# Nanobody mutations against a euryarchaeal FAD-binding protein

The target is an FAD-binding FR-type domain-containing protein from unclassified Euryarchaeota, possibly one domain of a larger protein.

Target sequence: MPEFTLTLREVREEATDTRTFAFDSEPRVVARPGQYLLVSLDAPGDPRRGSRSLSIASAPSDPGLLLTTRVRTASPFKRALDGLAVGDRIRAKGPLGRFYLPEGDAPAVLIAGGIGVTPFRAMVRASIDAGRRSPVSLITSDRTPDSIVFREEFDAWSVAHPWFTVTRTVTRPAESGAPWTGPVGRIDERRIGPALRAGAVLVAGPPSFADGMQALLASAGIPGDRVQIERFQGY

Starting nanobody, numbered sequentially along the chain: QVQLQESGGGLVQPGGSLRLSCAASGSIGGVNNMGWYRQAPGKQREPVAISLPDGDTAYAEPVKGRFTISRDNAQNKVYLQMNSLKPEDTAVYYCWLYNPRTGRSSWGQGTQVTVSS

All structures and effects on binding described here are a model's predictions, presumably reasonable guesses but not measurements.

## Candidate 1: P100→R + G103→F

The starting nanobody is the initial reference, and both mutations fall in its CDR3 loop. P100 lies at the edge of contact with the target's D62 and R125, while G103 only grazes the target's R12 and R121.

Together the mutations are expected to hurt binding, and neither is kept. The model cannot place this candidate on the target with confidence. An arginine near the target's R125 could be repelled, and a phenyl ring may not fit where glycine sat, but the two effects cannot be separated.

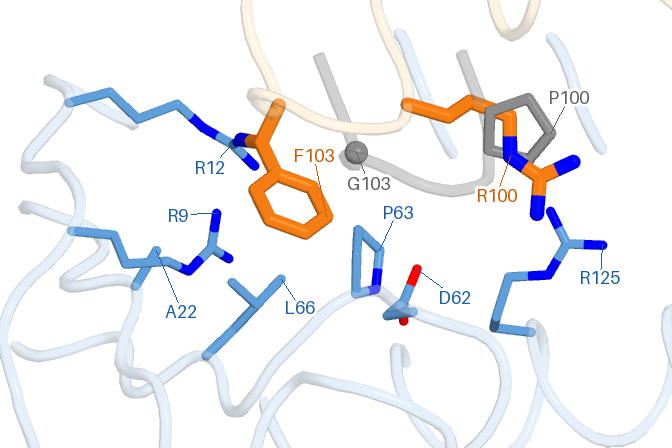
P100→R + G103→F, with old side chains in gray, new ones in orange and target residues, including R12, D62 and R125, in blue. In every panel, a dashed line is a polar contact in that particular model; a bond that most other predictions lack is treated as absent in the text.

## Candidate 2: Y98→D

The binder's Y98, also in CDR3, hydrogen-bonds to the target's R121 and E153 and packs against E153.

Aspartate here is expected to hurt, so tyrosine stays. No reliable binding pose emerges. Although a carboxylate might seem a good partner for the target's R121, aspartate is much shorter than tyrosine, has no ring to pack with and would bring a negative charge toward the target's E153.

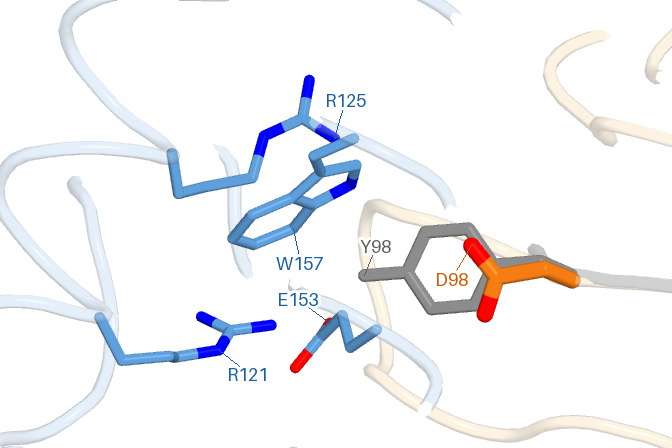
Y98→D laid onto the reference pose, with target residues R121, R125, E153 and W157.

## Candidate 3: L52→Y

L52 sits in the binder's CDR2 and has no consistent contact with the target in the reference.

The mutation is expected to hurt and is dropped. The candidate's position on the target is uncertain, so there are no contacts to explain the result. One possibility is that the larger ring crowds the neighboring CDR2 residues, which do touch the target.

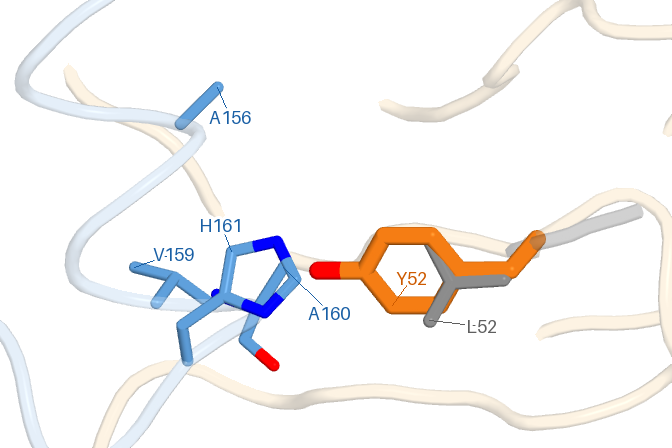
L52→Y laid onto the reference pose, with target residues A156, V159, A160 and H161.

## Candidate 4: Y98→W

This mutation puts a larger aromatic in place of the binder tyrosine that hydrogen-bonds to the target's R121 and E153.

It is expected to make little difference, and the reference keeps Y98. Tryptophan still hydrogen-bonds to E153, loses the bond to R121, and packs against the target's R125 and W157. Its indole NH can donate a hydrogen bond much as the tyrosine hydroxyl does, which probably explains why it is tolerated.

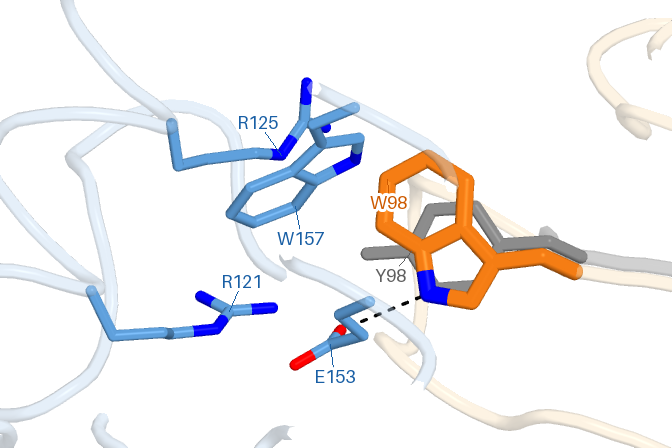
Y98→W, with target residues R121, R125, E153 and W157.

## Candidate 5: Y98→F

Phenylalanine keeps the ring of the binder's Y98, which rests on the target's E153, and removes the hydroxyl that reaches E153 and R121.

This small change is expected to hurt, and it is set aside. The model no longer settles on a trustworthy pose. Taken with the aspartate and tryptophan results, this suggests that position 98 needs an aromatic side chain that can also donate a hydrogen bond.

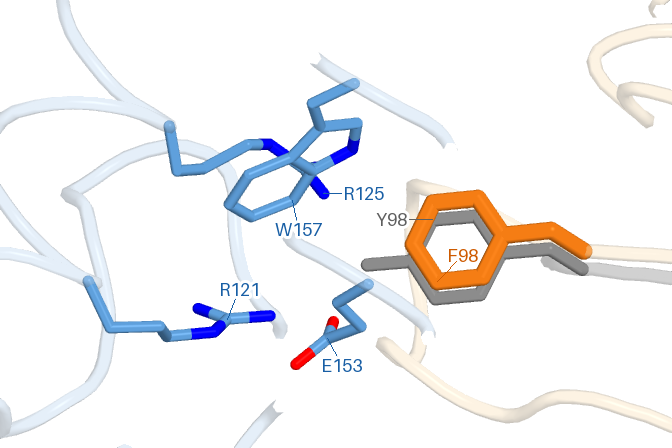
Y98→F, with target residues R121, R125, E153 and W157.

## Candidate 6: D56→E + P100→E

The binder's D56, in CDR2, makes no lasting contact with the target. Its P100 is the CDR3 residue that just brushes the target's D62 and R125.

The pair is expected to help a great deal, and this candidate becomes the reference. The contacts hardly show why: E56 still has no regular partner, and E100 only skims the same two target residues. A negative charge near R125 may be favorable, and removing proline may let the loop relax, but neither mutation is tried alone, so the credit belongs to the pair.

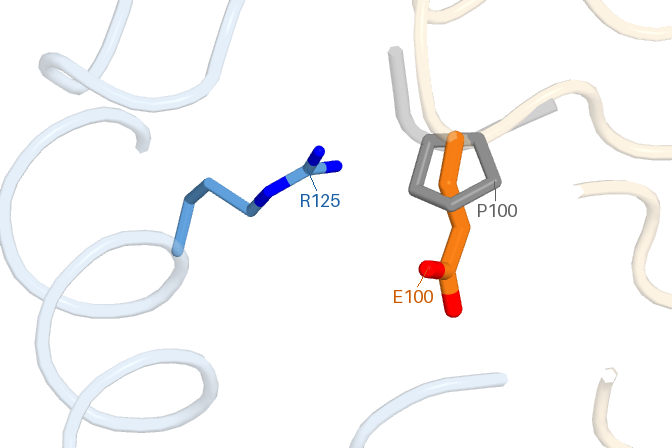
P100→E, with target residue R125.

## Candidate 7: A58→G

The methyl group of the binder's A58, in CDR2, packs against V159 and A160 on a target helix.

Removing it is expected to hurt, and alanine is retained. Glycine makes only marginal contact with those two residues. The binder's I50 and L52 now pack against A160, but this apparently does not make up for the loss. The methyl probably fills a small hydrophobic gap, and glycine may also loosen the backbone.

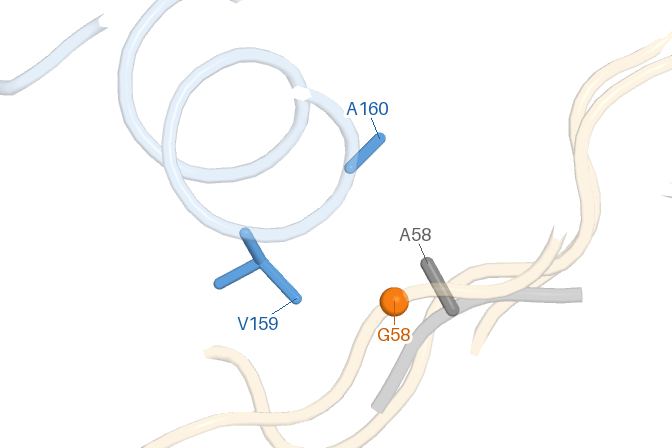
A58→G, with target residues V159 and A160.

## Candidate 8: G103→T

In the current reference, the binder's G103 makes only glancing contact with the target's R12 and E153.

Threonine is expected to help substantially, and it joins E56 and E100 in a new reference. T103 forms a hydrogen bond to the target's R12, which lies in a strand. A small polar side chain seems well suited to this arginine, and a β-branched residue may also steady the loop. The binder's R104 now lies near the like-charged R12, a possible cost that the gain appears to outweigh.

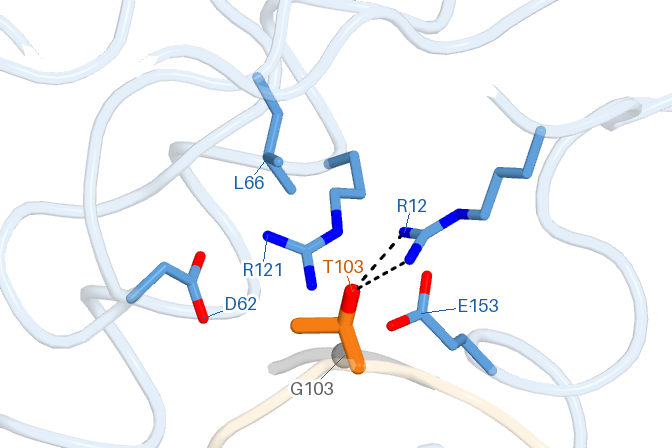
G103→T, with target residues R12, D62, L66, R121 and E153.

## Candidate 9: L52→T

The binder's L52 now lightly touches the target's A160. Threonine is shorter and more polar.

The swap is expected to hurt, leaving the reference unchanged. T52 has no consistent contact with the target. Losing so faint a contact is a thin explanation, so leucine may also support the shape of CDR2. Since tyrosine fares poorly too, the position seems to prefer a medium-sized aliphatic side chain.

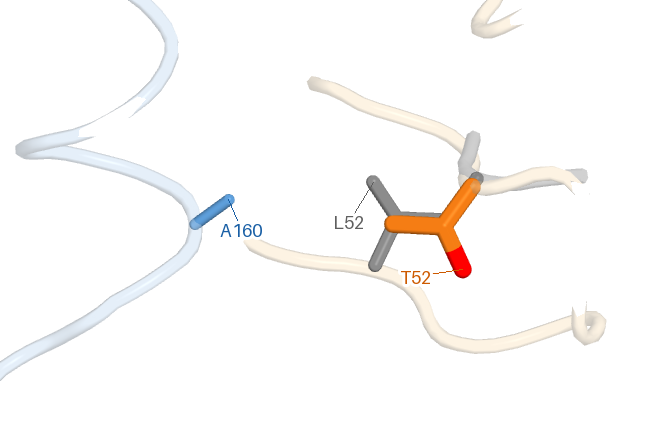
L52→T, with target residue A160.

## Candidate 10: G29→S + E100→D

The binder's G29, in CDR1, has no stable contact with the target. Its E100 forms a salt bridge with the target's R125 in the current reference.

This combination is expected to hurt, and neither mutation is carried forward. D100 keeps the salt bridge and S29 gains no partner, so the contacts do not account for the decline. The shorter acid could strain the bridge, or CDR1 could depend on glycine's flexibility. Either mutation may be responsible.

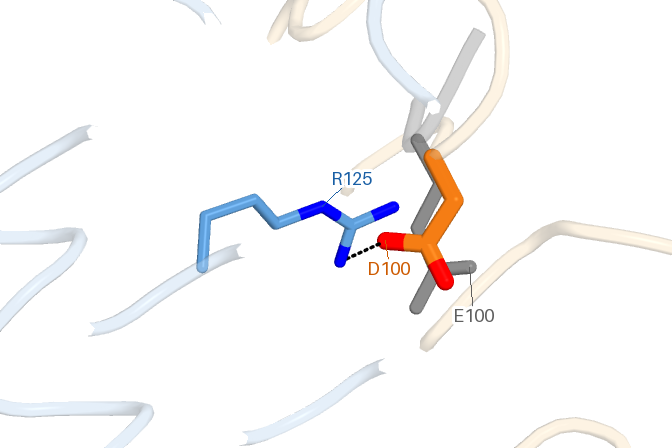
E100→D, with target residue R125.

## Candidate 11: R101→Y

R101, in the binder's CDR3, is only just in touch with P63 in a target loop.

Tyrosine is expected to hurt here, so arginine remains. The new ring does pack against P63, as aromatic rings often do with proline, but the added contact brings no overall benefit. The reason is unclear, though a flexible, charged side chain may suit the edge of the interface better.

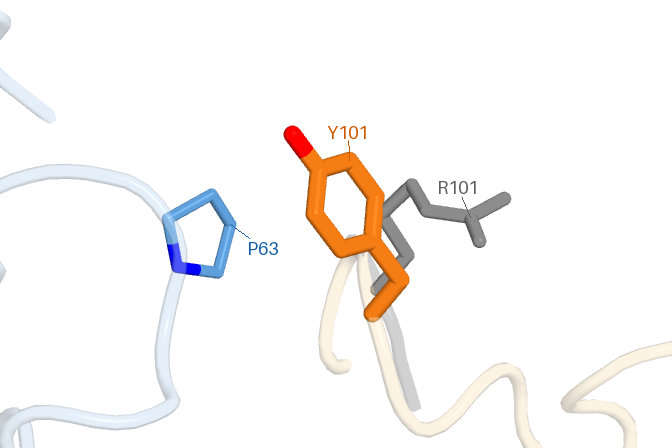
R101→Y, with target residue P63.

## Candidate 12: L52→D

This mutation places a short, charged side chain where the binder's leucine grazes the target's A160.

It is expected to hurt severely and is discarded. The model finds no convincing pose for the complex. A carboxylate beside a nonpolar patch would be costly to strip of water, and it could also disturb CDR2. Leucine outperforms tyrosine, threonine and aspartate despite its slight contact with the target.

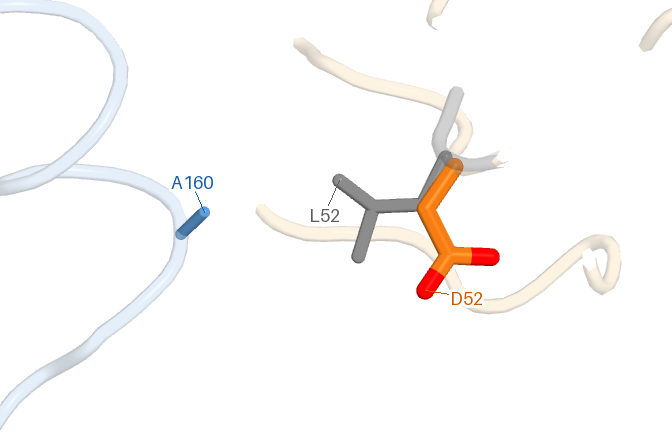
L52→D, with target residue A160.

## Candidate 13: Y98→F

The same mutation as in candidate 5 is now made on the reference carrying E56, E100 and T103. Here the binder's Y98 hydrogen-bonds to the target's E153 and packs against it.

Once again it is expected to hurt, and Y98 stays. This time the pose is clear enough to inspect: F98 still packs against E153 but cannot hydrogen-bond to it. The backbone hydrogen bond between the binder's T102 and the target's R12 also disappears. The hydroxyl may therefore help to position the rest of CDR3 as well as making its own bond.

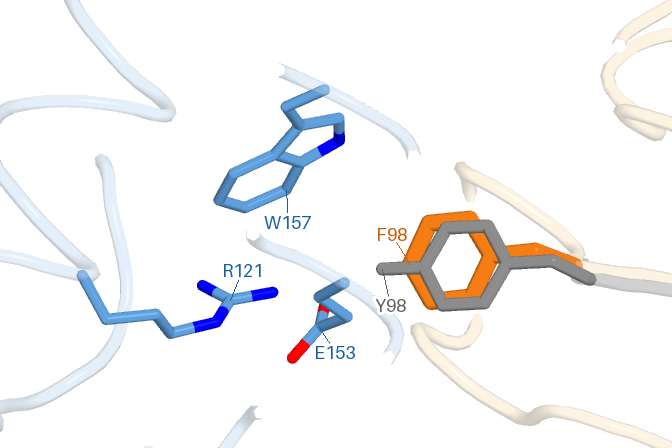
Y98→F, with target residues R121, E153 and W157.

## Candidate 14: N33→T

N33 lies in the binder's CDR1 and makes no persistent contact with the target.

The change is expected to help, and the reference now includes T33. Threonine has no steady partner on the target either, but the binder's E100 gains a backbone hydrogen bond to the target's R125. The effect is probably indirect, with T33 nudging the adjacent CDR3 into a better position.

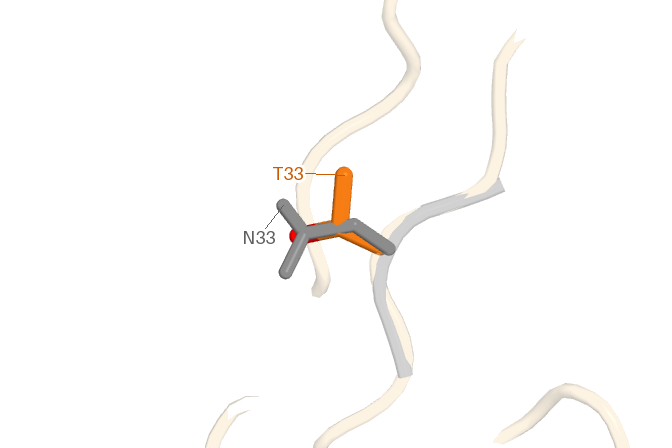
N33→T, with no target residue close enough to be drawn.

## Candidate 15: W96→L + Y98→F

Both binder residues are CDR3 aromatics that face the same target helix. W96 packs against the target's A156, while Y98 packs against E153 and hydrogen-bonds to it.

The double mutation is expected to hurt badly, and the reference stands. No dependable pose is obtained. Y98→F is already unfavorable alone, and the larger drop here suggests that leucine cannot replace tryptophan's broad surface over A156. W96→L is not tried by itself, however, so its share is uncertain.

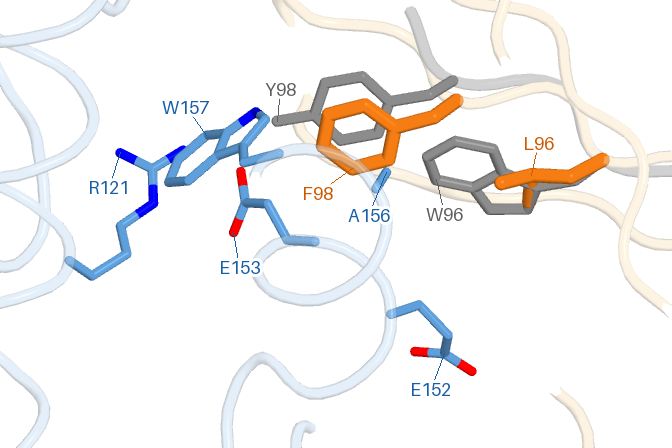
W96→L + Y98→F, with target residues R121, E152, E153, A156 and W157.

## The best design and what the target favors

The best design is candidate 14, which carries N33→T + D56→E + P100→E + G103→T. Its interface is modelled with confidence, and it is predicted to bind far better than the starting nanobody.

Final sequence: QVQLQESGGGLVQPGGSLRLSCAASGSIGGVNTMGWYRQAPGKQREPVAISLPDGETAYAEPVKGRFTISRDNAQNKVYLQMNSLKPEDTAVYYCWLYNERTTRSSWGQGTQVTVSS

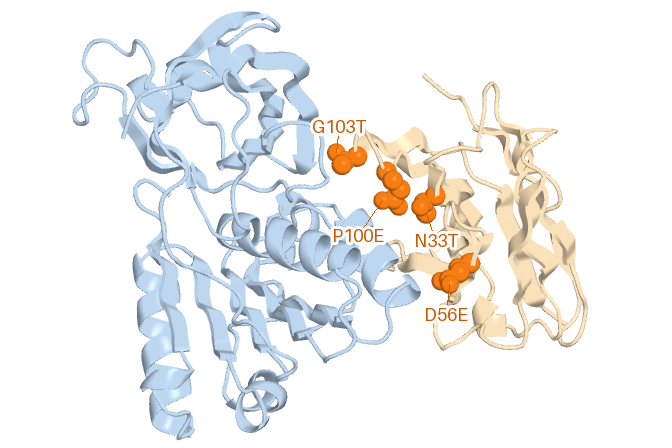
The whole final complex, with the target in pale blue, the binder in pale orange and the side chains that differ from the start as orange spheres.

The predictions favor a binder that uses both framework and loops to cover the target helix running through E152 to A160. Binder residues Y37 and W107 pack against the target's E152, with Y37 also hydrogen-bonding to its backbone and R45 forming a salt bridge with it. The binder's P47 rests on the target's D155 and V159, and its Q44 packs against R151 and W180 and hydrogen-bonds to T181. No candidate mutates these framework positions, so their importance rests on the modelled contacts alone.

The target's A156 and V159 appear to want nonpolar cover, supplied by the binder's W96, I50 and A58, with leucine preferred nearby at binder position 52. The target's E153 favors an aromatic hydrogen-bond donor at binder position 98, either tyrosine or, about equally in the starting design, tryptophan.

The rest of CDR3 is best kept polar and matched to the target's charges. The binder's E100 pairs with the target's R125, T102 and T103 hydrogen-bond to R12, and R104 forms a salt bridge with E10. T103 has the clearest support as a single mutation. T33 is also favored without a direct contact, while the benefit of E56 and E100 is known only jointly.

The predictions argue against phenylalanine or aspartate at binder position 98, glycine at 58, tyrosine at 101, and tyrosine, threonine or especially aspartate at 52. They also disfavor P100→R + G103→F, G29→S + E100→D and W96→L + Y98→F as combinations.